Binder mutations against a gamma-glutamylcyclotransferase AIG2-like domain protein

The binder covers a largely hydrophobic surface of strands and flanking helices, with charged residues at its rim, on a gamma-glutamylcyclotransferase AIG2-like domain-containing protein from unclassified Candidatus Tectomicrobia. It is an 88-residue minibinder whose single strand pairs with target strands, while its second and third helices and a loop lie against the surroundings. All structures and binding effects here are computational estimates that only experiments could confirm.

Target: MRRRCPLSEPAGTARLEGYALRIALPANRPPGQGFATVTAAPGRSVPGALFRLHRGDLKALDAYEGFPTLYAREEFAVLAGGRRVKAFLYRMYEPLRPAPPEAGYAKTLREGYADFALPAEVLEEALAETEGIHL

Starting binder: SPEEDLRRLLRALEANPGDPAAVRRAVYDYWRRLWRRGRRRRRRRARSGRAPSDDEEYVYFMFSPFRAFASREAVRELIRVLEELLAQ

Modelled complex:
Amino acid sequence: MRRRCPLSEPAGTARLEGYALRIALPANRPPGQGFATVTAAPGRSVPGALFRLHRGDLKALDAYEGFPTLYAREEFAVLAGGRRVKAFLYRMYEPLRPAPPEAGYAKTLREGYADFALPAEVLEEALAETEGIHL
Amino acid sequence: SPEEDLRRLLRALEANPGDPAAVRRAVYDYWRRLWRRGRRRRRRRARSGRAPSDDEEYVYFMFSPFRAFASREAVRELIRVLEELLAQ
């Protein structure tokens, strides 16, 4: 079931409460470059952009995101302007190992947070947690 | 237009299907264009008062730009899906 806000910027951005952004890999994989995911973390939140998709877009997104190999597709309630919105996201299978991102990937993350007007502080905290990890 | 954006993505993928950085850039640019166009479309719908159909809508929460593709097989699958979308 979908709820609609008829007059505002449709919740272009939202936050996932109770989770933290991480740069990681599943712990059962060999050491390697990390990718973004979210993990349960009471009191924390993760900003994100909302997209309305057609069914064909979903299939394309699954292919790109590496579902179901690296990421599971899960539904969550996210907050957009104080309104709960049911949305899906991709997150890694736990347990996780922190791992540094490839430099080009990190650059794309920073560009995305700027382009989609997401608070950079959350991203920089996640990136900082991987500093000093050597592969 | 949506069709033009998909064709642009398809061309970019076909040009460098084995280069993960190029693939990531192409997909990222597609979502950025969709983001900008979707904001304008949402404003028009709000002014008209017409509600979207639930059957045509999946809401995706993106907390990061797209990740690097793991394989050429995944890129081939994405290309095939885009071709199917454009054939509709």
């Amino acid at each position: 079931m979908r709820r609609r806000c008829p007059l505002s910027e449709p919740a272009g951005t939202a936050r996932l409460e109770g989770y933290a952004l991480r740069i990681a890999l599943p712990a059962n994989r060999p050491p390697g470059q990390g990718f973004a995911t979210v993990t349960a973390a009471p009191g924390r939140s993760v900003p994100g952009a909302l997209f309305r998709l057609h069914r064909g877009d979903l299939k394309a997104l699954d292919a790109y995101e590496g579902f179901p190999t690296l990421y599971a597709r899960e539904e969550f309630a996210v907050l957009a302007g104080g309104r709960r919105v049911k949305a899906f996201l991709y997150r890694m299978y736990e347990p996780l190992r922190p791992a540094p991102p490839e430099a080009g990937y990190a650059k794309t993350l920073r560009e995305g947070y700027a382009d989609f007007a997401l608070p950079a502080e959350v991203l920089e905290e996640a990136l900082a947690e991987t500093e000093g990890i050597h592969l | 237009s949506p069709e033009e954006d998909l064709r642009r993505l398809l061309r970019a993928l076909e040009a460098n299907p084995g280069d993960p950085a190029a693939v990531r850039r192409a997909v990222y640019d597609y979502w950025r264009r969709l983001w900008r166009r979707g904001r304008r479309r949402r404003r028009r719908r709000a002014r008209s008062g017409r509600a979207p159909s639930d059957d045509e809508e999946y809401v995706y929460f993106m907390f990061s730009p797209f990740r690097a593709f793991a394989s050429r097989e995944a890129v081939r699958e994405l290309i095939r899906v885009l071709e199917e979308l454009l054939a509709q």

Each step mutates the running best, initially the starting binder, and is compared with it.

1. E77L+L78V leaves predicted affinity about the same. In the binder's third helix, Leu77 touches target Ala63 as the glutamate did, while the shorter Val78 shifts from target Ala60 to Ala63 and Tyr64, apparently an even exchange of nonpolar contacts.

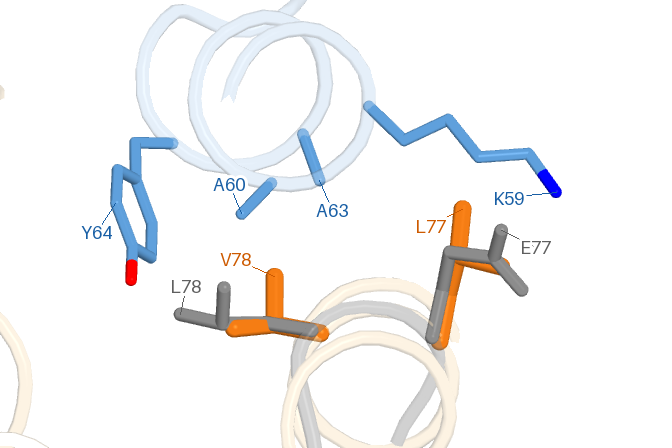
E77L+L78V near target Ala60, Ala63 and Tyr64, with old side chains gray, new ones orange and target residues blue. Here and below, any dashes link polar atoms that lie close in one sampled model; the description keeps to bonds found in a majority of the models.

2. R24H+R67K makes little difference to the modelled interface. His24, in the second helix, gives up the salt bridge to target Glu102. Loop residue Lys67 loses target Phe35, Tyr71 and Tyr105 but keeps the salt bridge to Glu65, which may be the more useful interaction.

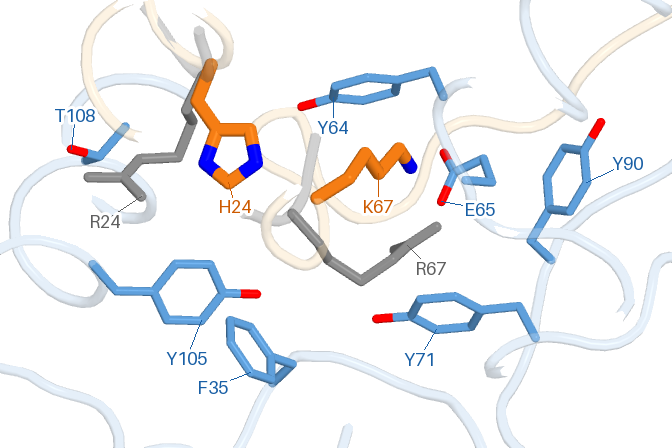
R24H+R67K with target Tyr64, Glu65, Tyr71 and Tyr105.

3. With R32Y+F69I, no real change in affinity is expected. Binder Tyr32 replaces a salt bridge to target Asp115 with packing against Asp115 and Phe116. Neither residue at loop position 69 makes a lasting contact.

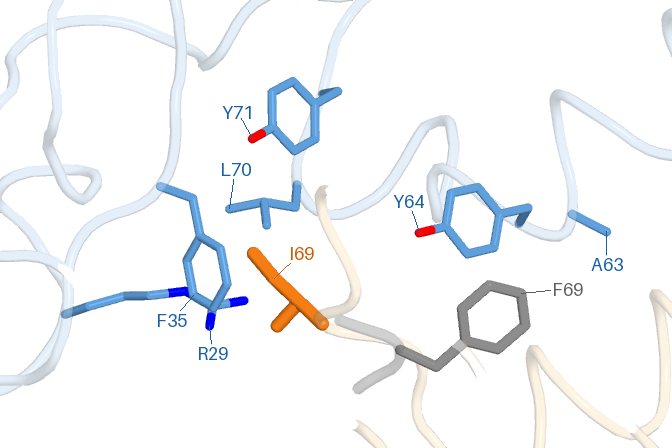
F69I with target Phe35, Tyr64 and Tyr71.

4. Y28G+L85G is predicted to destabilize the complex. Binder Tyr28 lay along target Thr108, Glu111 and Gly112 and hydrogen-bonded to Asp115, while Leu85 rested against target Gly56. The glycines retain none of this and may also loosen their helices.

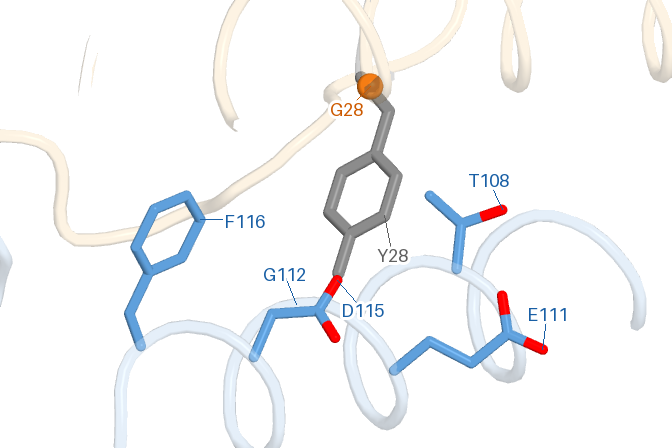
Y28G with target Thr108, Glu111, Gly112 and Asp115.

5. Predicted affinity falls with Y30S+Y60N. In the binder's strand, Asn60 keeps the backbone hydrogen bond to target Phe51 but loses side-chain contact with Phe51, Leu53, Tyr90 and Glu65. A small polar residue probably suits this hydrophobic pocket poorly, though Ser30 also loses a marginal contact with target Asp57.

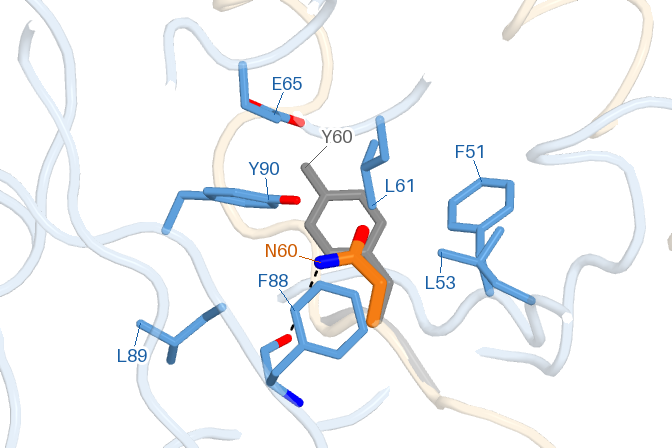
Y60N with target Phe51, Leu53, Leu61 and Phe88.

6. R45H+D54Q is expected to bind about as well as the running best. Binder His45 removes a positive charge from beside target Arg52, which loop residue Gln54 only brushes. Both positions seem peripheral.

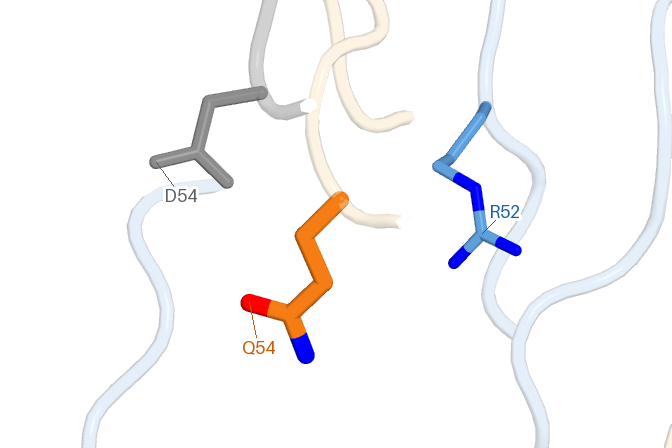
D54Q near target Arg52, with the old binder superimposed on the new pose.

7. The modelled interface deteriorates with A46L+Y60F. Binder Phe60 keeps the tyrosine's hydrophobic neighbours and adds target Leu89, but has no hydroxyl to bond with Glu65. Binder Leu46 grazes target Cys5. The lost bond is a possible cause, but neither mutation is tested alone.

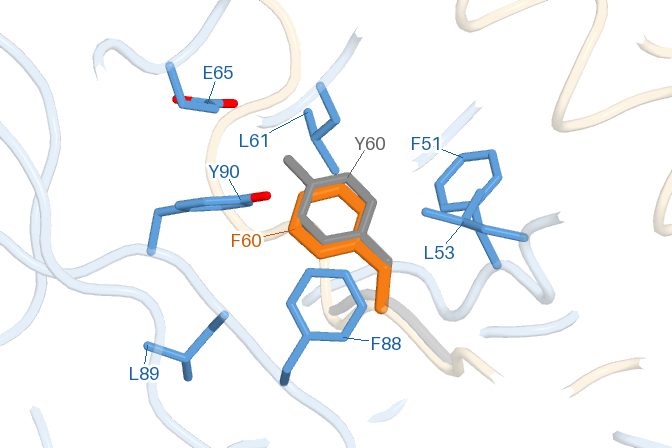
Y60F with target Phe51, Glu65, Leu89 and Tyr90.

8. Y28R+R39Q is expected to enhance affinity and becomes the running best. Binder Arg28 trades the tyrosine's hydrogen bonds for salt bridges to target Glu111 and Asp115, while binder Arg25 loses its own bridge to Glu111. Gln39 skims target Ala11 and Gly12, and binder Pro65 gains target Tyr113 and Phe116. A long cation plausibly suits the acidic helix face, although the credit belongs to the pair.

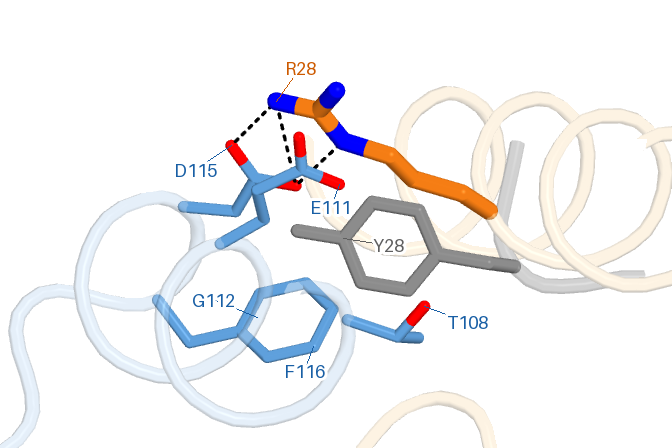
Y28R with target Glu111 and Asp115.

9. Y60I+F66L neither raises nor lowers predicted affinity appreciably. Binder Ile60 still touches target Leu53, Leu61 and Phe88 without bonding to Glu65, so that bond alone is unlikely to explain step 7. Loop residue Leu66 keeps target Thr108 but loses Gly112 and Phe116. New bonds from binder Tyr30 and Arg37 to target Asp57 may compensate.

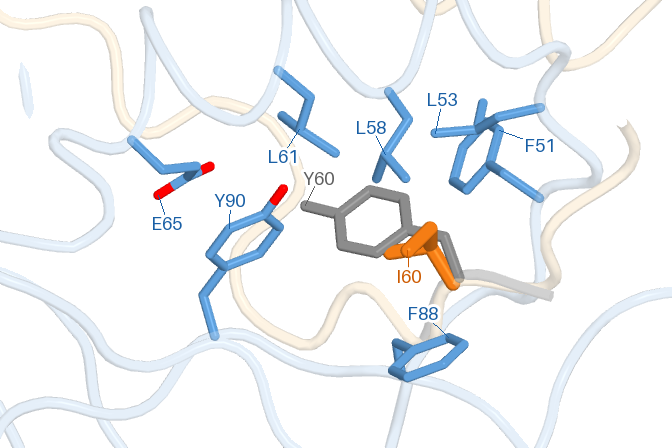
Y60I with target Leu53, Leu61, Glu65 and Phe88.

10. Y30D+W31L is expected to be a much weaker binder. In the running best, Trp31 lies against target Phe51, Leu53 and Leu61, and Tyr30 is near target Asp57. The mutant cannot be placed reliably, so repulsion between aspartates and lost hydrophobic bulk remain conjectures.

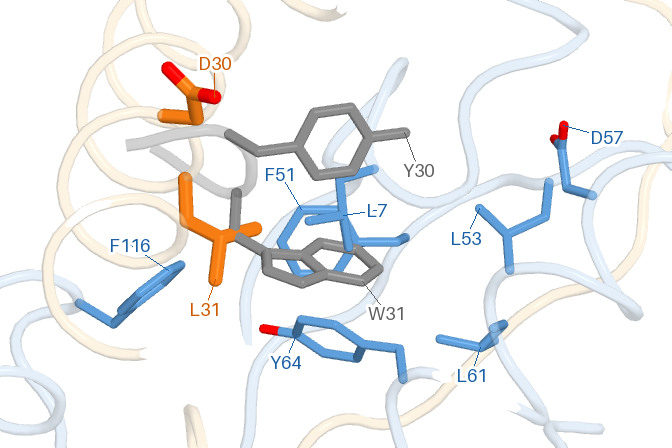
Y30D+W31L with target Phe51, Leu53, Asp57 and Leu61.

11. F69L+V81Y is predicted to reduce affinity. Binder Leu69 preserves contact with target Tyr64, but Tyr81 touches target Ala63 in place of Lys59 and Ala60, and binder Leu78 also loses Ala60. The large ring may fit poorly between the two helices.

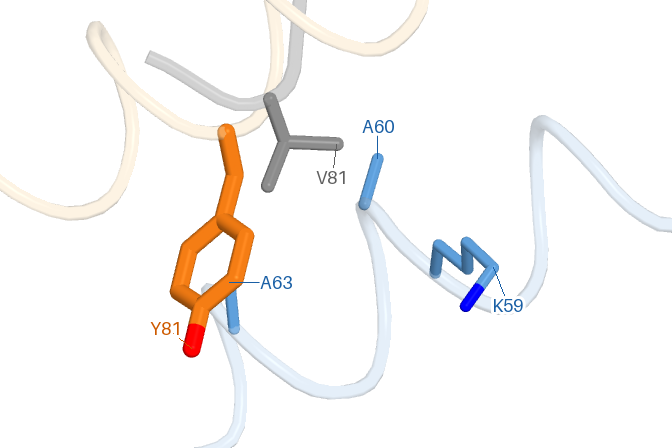
V81Y with target Lys59, Ala60 and Ala63.

12. With W31M+R45Y, the modelled interface improves, giving a new running best. Binder Met31 retains only target Phe51 of the tryptophan's partners, so lost bulk alone hardly explains step 10. Tyr45 removes a like charge near target Arg52, as His45 did without evident benefit. Binder Tyr30 and Arg37 now bond to target Asp57 and may contribute, although the same bonds brought no net gain in step 9.

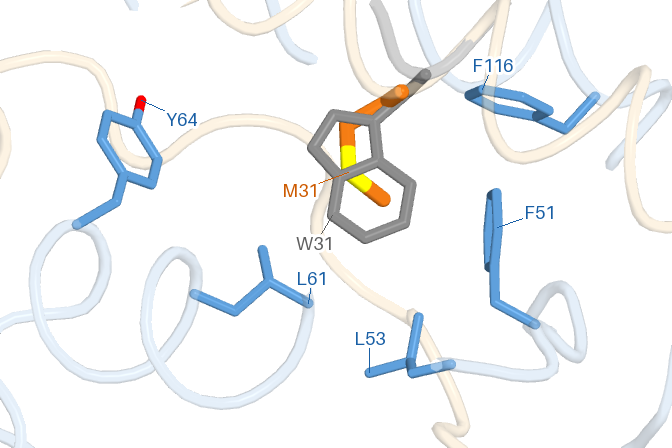
W31M with target Phe51, Leu53 and Leu61.

13. Predicted affinity falls sharply with L34E+Y60L. Binder Leu60 keeps the tyrosine's packing partners, whereas Glu34 loses the leucine's contacts with target Phe51 and Leu53, and binder Tyr30 lets go of target Asp57. Since Ile60 was tolerated, the likelier cause is an acid placed beside a hydrophobic patch and near Asp57.

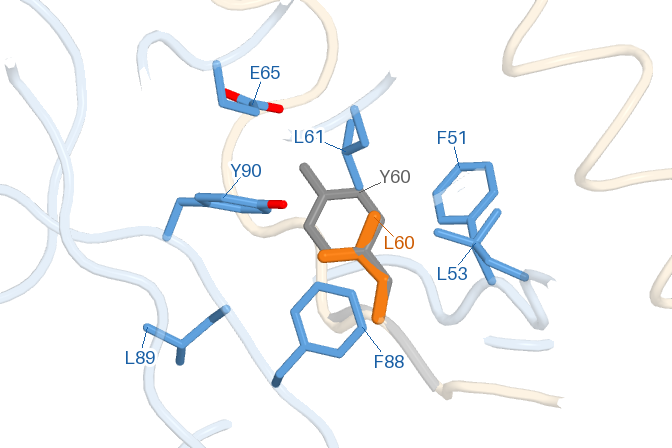
Y60L with target Phe51, Leu53, Leu61 and Phe88.

14. R24A+F63G leaves the predicted stability of the complex essentially unchanged. Binder Ala24 forfeits the salt bridge to target Glu102. Loop residue Gly63 keeps a backbone hydrogen bond to target Tyr113 but vacates a pocket lined by Leu21, Ala36, Thr37, Val38, Val46 and Leu89. The contacts do not explain why this costs so little.

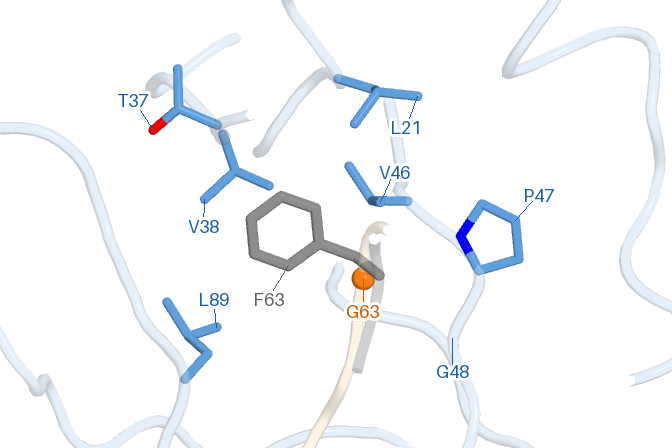
F63G with target Leu21, Val38, Val46 and Leu89.

15. R24N+S64P is predicted to stabilize the complex and is carried forward. Binder Asn24 loses target Glu102, like the earlier neutral-outcome replacements there. Pro64 exchanges a hydrogen bond to target Tyr105 for packing against Leu109 and Tyr113. Next to it, Pro65 gains target Phe116 and Leu118, and Phe66 gains target Phe51, although binder Met31 loses that residue. The proline may hold the loop in a shape that fits this hydrophobic surface.

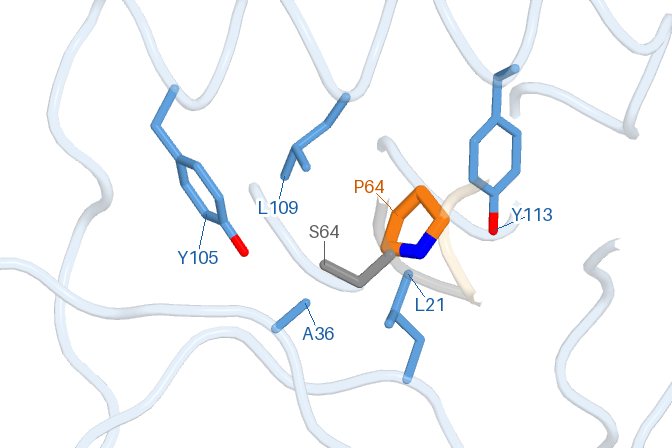
S64P with target Tyr105, Leu109 and Tyr113.

16. F63E+L85M has little effect on predicted affinity. Binder Glu63 retains only target Val38 and Val46, while Pro64 takes over Leu21 and Ala36, perhaps offsetting the loss. Met85 touches target Gly56 and Lys59 just as the leucine did.

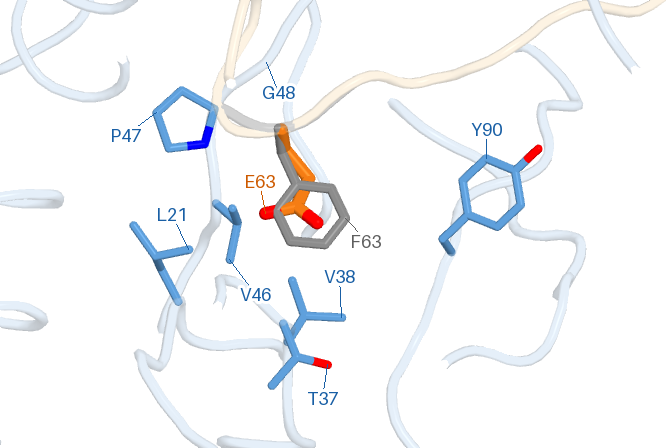
F63E with target Leu21, Val38 and Val46.

17. R41D+M62L is expected to be a weaker binder. Binder Asp41 removes a like charge beside target Arg52 but loses the contact and forms no salt bridge. Leu62 keeps the backbone bond to target Ala49 and contact with Phe51, yet binder Pro65 and Phe66 lose their step 15 gains. The branched side chain may disturb the adjoining loop.

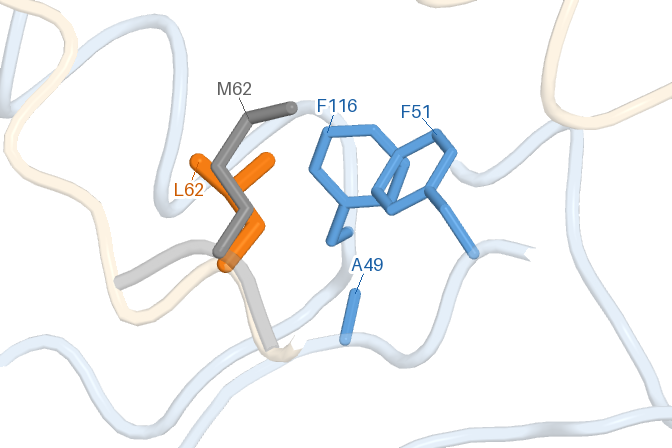
M62L with target Ala49, Phe51 and Phe116.

The overall best is the design from step 15, which carries R24N+Y28R+W31M+R39Q+R45Y+S64P. It has a confidently modelled interface and is expected to be a far stronger binder than the start.

Final binder: SPEEDLRRLLRALEANPGDPAAVNRAVRDYMRRLWRRGQRRRRRYARSGRAPSDDEEYVYFMFPPFRAFASREAVRELIRVLEELLAQ

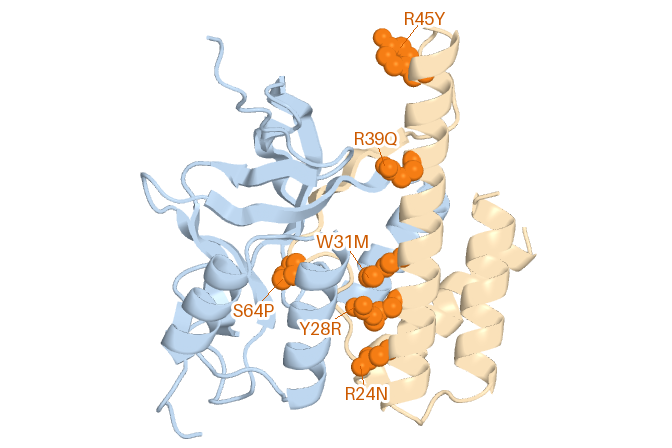
The final complex, with the target pale blue, the binder pale orange and side chains that differ from the start as orange spheres.

The predictions favor a binder whose strand, positions 57 to 62, pairs with the backbone of target Ala49, Phe51, Leu53 and Phe88. Tyr60 fills the hydrophobic pocket there, with isoleucine a tolerated alternative. Tyr58, Val59, Phe61 and the helical Trp35 also make nonpolar contacts but were never varied. Around this core, the best modelled interface has a cation at binder position 28 facing target Glu111 and Asp115, Tyr30 and Arg37 bonding to target Asp57, and a hydrophobic residue at 34 over target Phe51 and Leu53. Binder prolines 64 and 65 meet target Leu109, Tyr113, Phe116 and Leu118. Positions 24 and 63 appear permissive.

Because mutations came in pairs, the cautions are tentative. The predictions chiefly disfavor acids at binder positions 30 and 34, and also argue against glycines at 28 and 85, asparagine or phenylalanine at 60, a large ring at 81, and Leu62 combined with Asp41.